User: The target is a LAGLIDADG homing endonuclease domain-containing protein from the Microgenomates group.

Target sequence: MNKLNPDYICGLVDGEGCFCVSISKHKTKRLGFDPRLIFEIEMIIEDKPLLETLQTTLKCGNIYILNYKRYGWRPHVKFAVKSYKDISKIIIPFFRKYPLQSKKKKDFEYFRQAYEIFEKKEHLTLEGLTKLREIQSKMNLRNKLKQSSARVRENRVPGGERSFIQQ

Starting minibinder: MLKAEEGKEIYNEAQLEIATAFFKKAKELGLENDEETKKKMKEMEKEMLKDRKEWLKLIKEEKKQ

What site does the binder cover?

Expert: The site joins a largely basic loop and its flanking strands, target K25 to F33, with a helical stretch from L126 to K138. Target L31, F33, L126 and L129 offer a hydrophobic surface, bordered by charged residues such as R30, E127, R133 and E134. The binder lays two helices across it, with L16, A19, T20 and F23 on the first and M41, E45, M48 and L49 on the second. All structures and binding outcomes here are computed, not measured.

User: What happens in the first step, N12→D/E13→D/R52→N?

Expert: These mutations are predicted to weaken binding. In the starting design, binder N12 and R52 hydrogen-bond to the backbone of the target loop, and binder E13 forms a salt bridge with target R133. The variant cannot be placed reliably. Shorter side chains at 13 and 52 may fail to reach their partners, but the three effects cannot be separated. The start remains the running best.

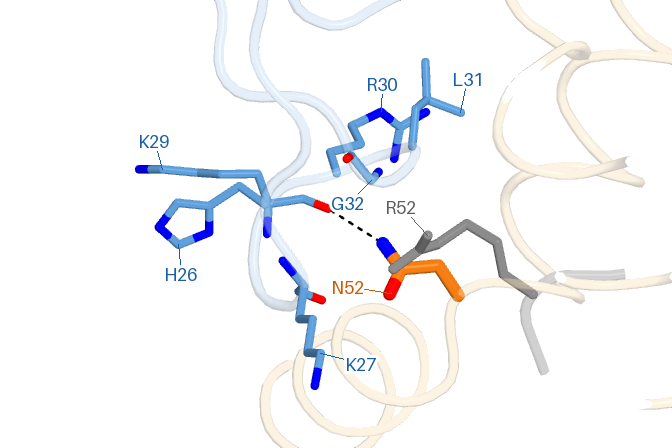
R52→N near target K27, R30 and L31, with the old side chain gray, the new one orange and target residues blue. Here and below, any dashes link polar atoms that lie close in one sampled model; the text follows the consensus of the predictions, so the two can differ.

User: What about M41→F?

Expert: Predicted binding is improved, and this becomes the running best. On the second helix, phenylalanine touches the same target residues as methionine: L126, E127 and T130. Its broad, rigid ring probably fits them more snugly. Nearby, binder K38 gains a salt bridge with target E127, and binder F23 trades target E127 for T130, while binder E17 loses its bridge to target R133.

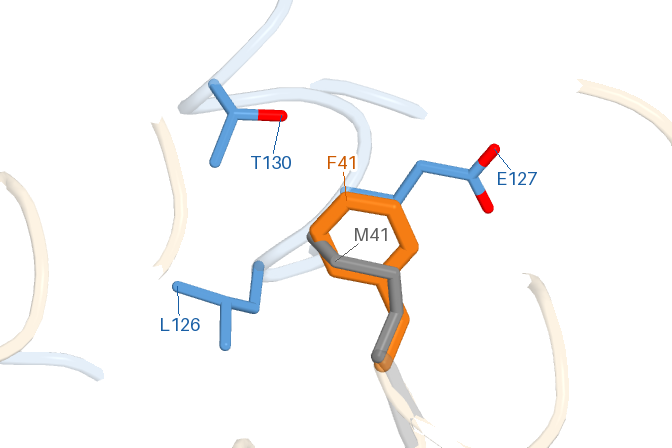
M41→F beside target L126, E127 and T130.

User: With F41 in place, what does K8→R/A19→I/F23→D do?

Expert: It is predicted to be strongly deleterious and is dropped. Binder K8 only grazes target K27, but A19 rests on target L126, and F23 covers target T130, K131 and E134. No dependable pose remains. Replacing a ring with a negative charge near E134 is a plausible cause, though the other mutations may contribute.

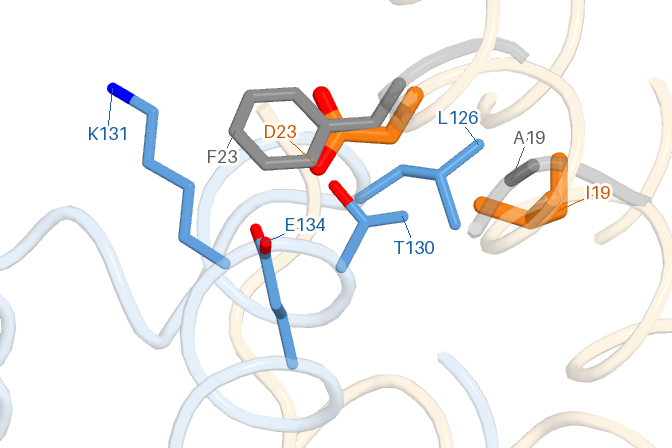
F23→D and A19→I, overlaid on the earlier pose, with target L126, T130, K131 and E134.

User: How does M48→Y fare?

Expert: It is predicted to impair binding severely, so M48 stays. The methionine lies against target L126, whereas the tyrosine variant has no clear placement. This hydrophobic spot may suit a flexible chain better than a stiff ring with a polar tip.

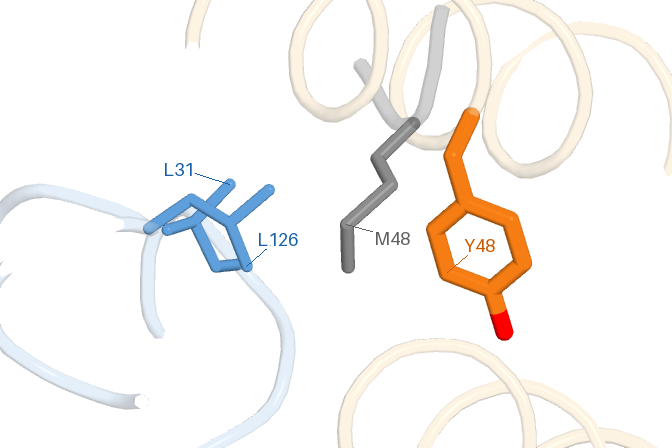
M48→Y, overlaid on the earlier pose, near target L31 and L126.

User: And F23→W?

Expert: Predicted binding is greatly reduced, and F23 is kept. Phenylalanine fits against target T130, K131 and E134, but tryptophan leaves the complex uncertain. Being aromatic is apparently not enough, and the larger double ring may not fit along the target helix.

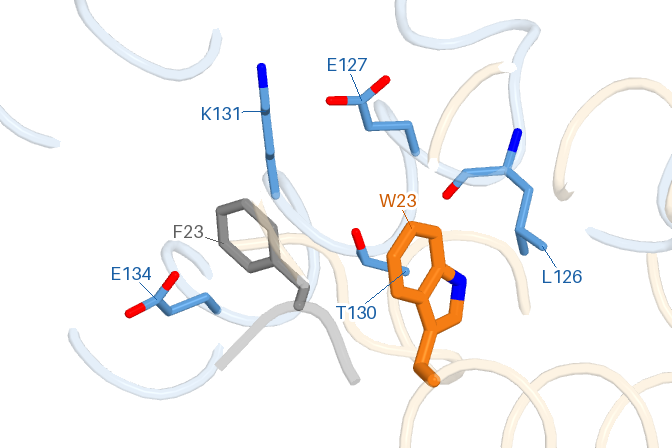
F23→W, superimposed on the earlier pose, beside target T130, K131 and E134.

User: What does E45→R do?

Expert: This mutation is predicted to weaken binding sharply and is not kept. Binder E45 links both halves of the site, pairing with target R30 while touching target L126 and hydrogen-bonding to its backbone. The variant has no reliable pose, plausibly because arginine cannot accept that hydrogen bond and would repel R30.

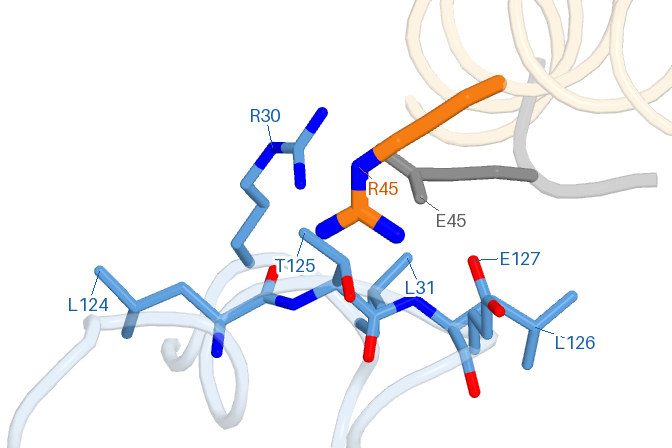
E45→R, set on the earlier pose, near target R30, T125 and L126.

User: What about F41→S?

Expert: Serine is predicted to be highly deleterious, so F41 remains. The ring covers target L126, E127 and T130, and with serine the binder has no convincing placement. A small polar side chain would probably leave a gap over the leucine that both methionine and phenylalanine can fill.

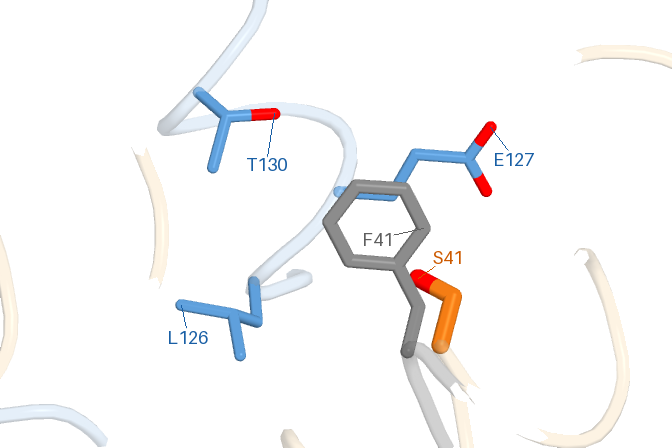
F41→S, overlaid on the earlier pose, with target L126, E127 and T130.

User: How does E45→F compare with the running best?

Expert: Predicted binding is much reduced, and E45 stays. No trustworthy pose emerges. A ring could in principle lie against target L126, but like arginine it offers neither the salt bridge to target R30 nor the backbone hydrogen bond, which suggests that these polar contacts matter.

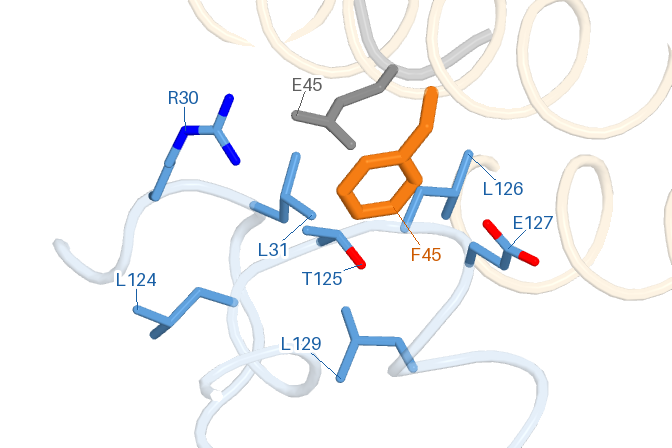
E45→F, placed on the earlier pose, near target R30, L31 and L126.

User: What is the effect of L16→V?

Expert: It is predicted to impair binding greatly, and L16 is retained. From the first helix, the leucine reaches target F33 and L129, one on a strand and the other on the helix. With valine, the binder's position is uncertain. Valine is also hydrophobic, but it is shorter and branches next to the backbone, so it may fall short of this pair. It is also less favorable in a helix.

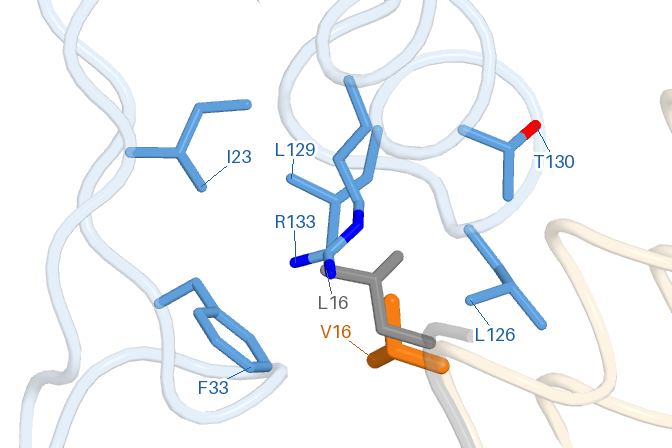
L16→V near target F33, L126 and L129.

User: What comes of N12→E/T20→V/E62→D?

Expert: This step is predicted to strengthen binding, and all three mutations enter the running best. Binder position 12 still touches target F33, position 20 still meets target T130 and R133, and position 62 has no lasting contact either way. Binder K8 gains a hydrogen bond to the backbone of target K27, while binder R52 moves its backbone bond from target K27 to T28. Valine may pack better by swapping a hydroxyl for a methyl, and glutamate may suit the basic loop, but neither is tested alone.

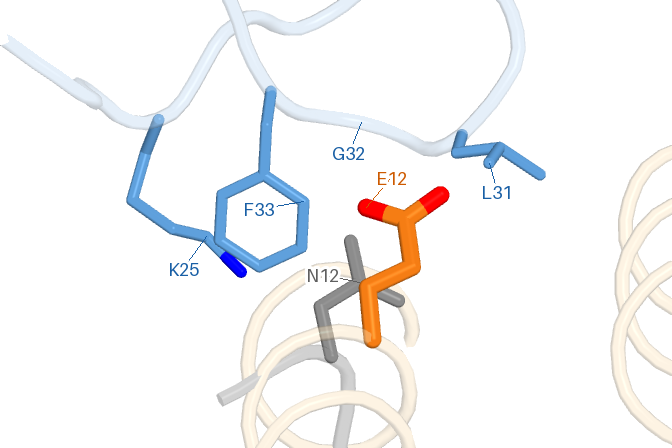
N12→E near target K25, L31, G32 and F33.

User: On that design, what does K38→E do?

Expert: Predicted binding is sharply reduced, so K38 stays. This lysine on the second helix forms a salt bridge with target E127, although it also sits close to the positive charge of target K131. Glutamate might pair with K131, but the variant settles into no clear pose. The likely reading is that the attraction to E127 matters more, and reversing the charge turns it into repulsion.

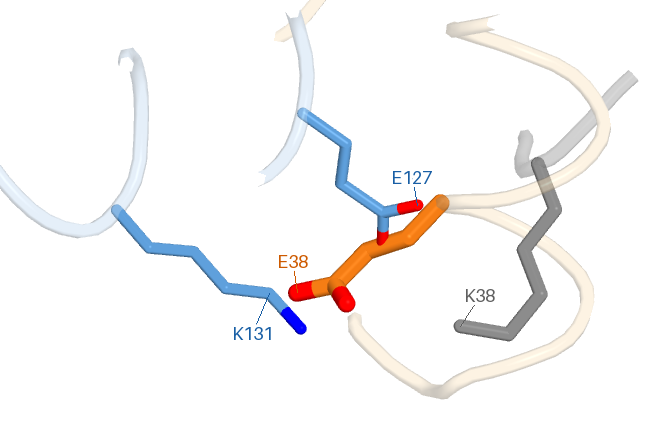
K38→E, overlaid on the earlier pose, with target E127 and K131.

User: How about L16→Y/M44→L/E45→Y?

Expert: The combination is predicted to be severely deleterious and is discarded. In the running best, binder L16 meets target F33 and L129, M44 leans on target L126, and E45 engages target R30, T125 and L126. The variant cannot be positioned with confidence. Losing the carboxylate at 45 could be enough, given the two earlier replacements there, so this step says little about Y16 or L44 individually.

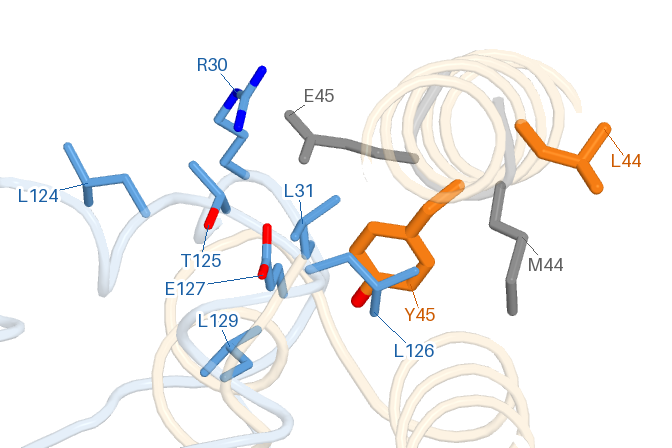
E45→Y and M44→L, superimposed on the earlier pose, near target R30, T125 and L126.

User: And E5→K/L16→K/A19→L?

Expert: Together they are predicted to weaken binding greatly, and none is carried forward. Binder E5 only brushes target K27, while L16 and A19 cover the hydrophobic patch of target F33, L129 and L126. The variant yields no reliable complex. Lysine at 16 would put a charge on that patch, leucine at 19 may crowd it, and lysine at 5 would face a basic loop. Any of these could contribute.

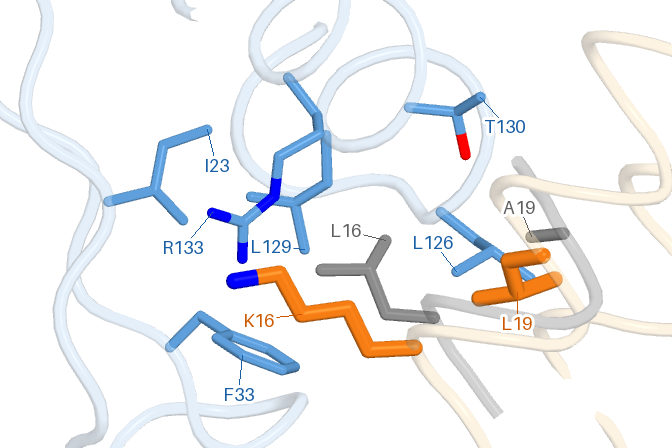
L16→K and A19→L, set on the earlier pose, near target F33, L126 and L129.

User: What happens with E12→D/L16→F/A19→K?

Expert: Predicted binding is reduced, and the running best stands. The binder still docks, in a shifted pose. Its D12 leaves target F33 for a salt bridge with target K25, F16 keeps target F33 and L129 while adding L126, T130 and R133, and K19 touches target L126 as alanine does. Binder E17 regains its bridge to target R133.

At the loop, binder K8 loses its backbone hydrogen bond to target K27, and binder R52 switches from the backbone of target T28 to that of H26, coming near the like charge of target K25. The larger side chains may push the binder out of its better alignment, though the contacts do not settle the cause. Touching more target residues does not by itself make a better design.

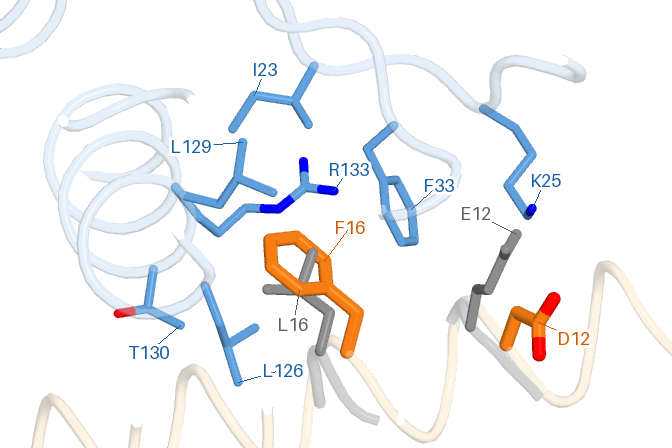
L16→F and E12→D with target K25, F33, L126, L129, T130 and R133.

User: What does A19→I/K38→F/F41→M do?

Expert: This step is predicted to impair binding heavily and is set aside. Binder A19 and F41 both lie on target L126, and K38 pairs with target E127. With the three mutations, no credible pose is found. The step removes that salt bridge, undoes the earlier gain at 41 and adds a branched side chain at 19, so the loss cannot be assigned to one of them.

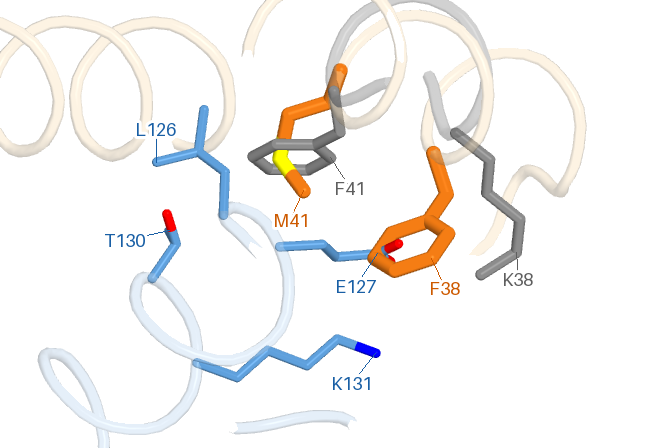
F41→M and K38→F, placed on the earlier pose, beside target L126, E127, T130 and K131.

User: What about A19→S alone?

Expert: It is predicted to be strongly deleterious, so A19 is kept. The alanine methyl rests on target L126, and adding just a hydroxyl leaves the binder without a dependable placement. A polar group may be costly so close to the leucine, and serine also favors helices less than alanine. Lysine at 19 does keep this contact, perhaps through its long nonpolar stem, but only alongside other mutations and with weaker predicted binding.

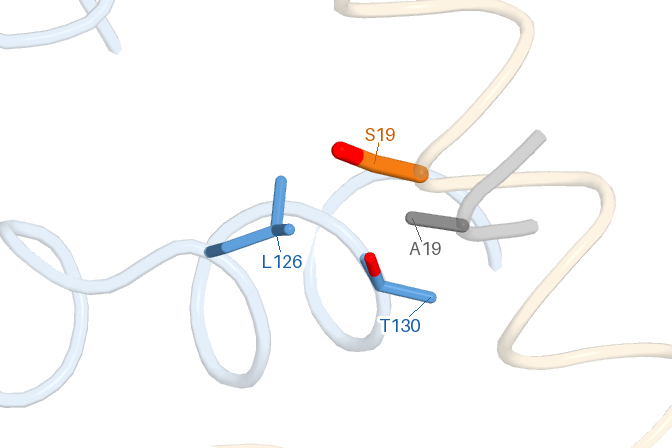
A19→S, overlaid on the earlier pose, next to target L126 and T130.

User: How does K3→S/E17→A/E28→A fare?

Expert: These mutations are predicted to be beneficial, and all three join the running best. Binder position 3 lies in a loop near the start of the chain, and 17 and 28 are on the first helix. None holds a steady contact with the target before or after, so the contacts do not explain the gain. The alanines may stabilize the helix, or the change in surface charge may help.

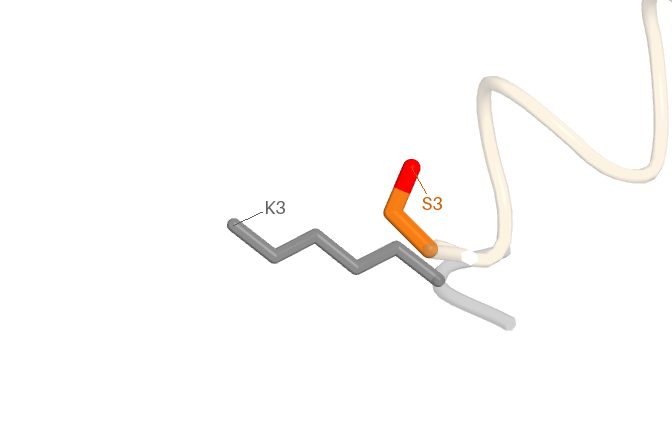
K3→S, with no target residue close enough to be drawn.

User: And V20→Y?

Expert: Tyrosine is predicted to be roughly neutral, so the running best keeps V20. Like valine, it lies on target T130 and R133, and it also reaches target E134. Meanwhile, binder E13 loses its salt bridge with target R133. The gain and the loss may offset each other, and position 20 appears to have room for a large side chain.

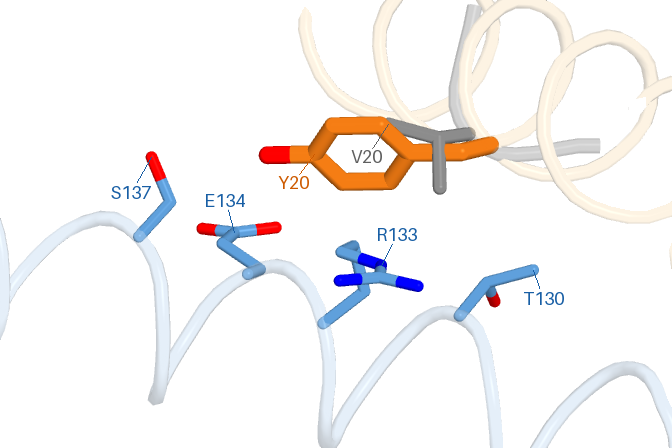
V20→Y beside target T130, R133, E134 and S137.

User: Which design is best overall?

Expert: It is the one carrying K3→S/N12→E/E17→A/T20→V/E28→A/M41→F/E62→D. Its predicted binding is greatly improved over the start, and its interface is modelled with confidence.

Final sequence: MLSAEEGKEIYEEAQLAIAVAFFKKAKALGLENDEETKKKFKEMEKEMLKDRKEWLKLIKEDKKQ

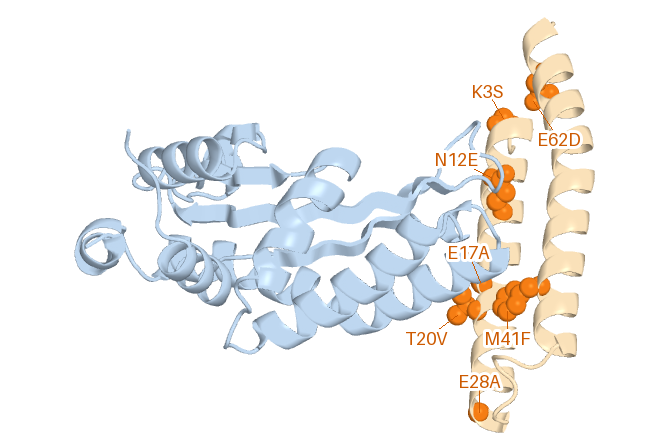
The whole final complex, with the target pale blue, the binder pale orange and the side chains that differ from the start as orange spheres.

User: What does this target want from a binder?

Expert: The predictions favor a closely fitted hydrophobic core around target L126, made of binder A19, F41, M44 and M48. Beside it, binder L16 covers target F33 and L129, and binder F23 lies along target T130, K131 and E134. Among the side chains tried, they prefer leucine at 16, alanine at 19, phenylalanine at 23 and 41, and methionine at 48. Position 20 is more tolerant, taking valine or tyrosine about equally.

Around that core, they favor matched charges: glutamate at 45 for target R30 and the backbone of target L126, and lysine at 38 for target E127. The final model also pairs binder E5 with target K27, binder E13 with target R133 and binder K27 with target E134, while binder K8 and R52 hold the backbone of the target loop, though none of these is tested alone.

The predictions argue against reversing the charge at 38 or 45, putting a ring at 45, shortening 16 to valine, placing serine at 19 or 41, and enlarging 23 to tryptophan or 48 to tyrosine. Each of these alone causes a large predicted loss, whereas the favored steps keep the core contacts and adjust the side chains that make them or lie outside them.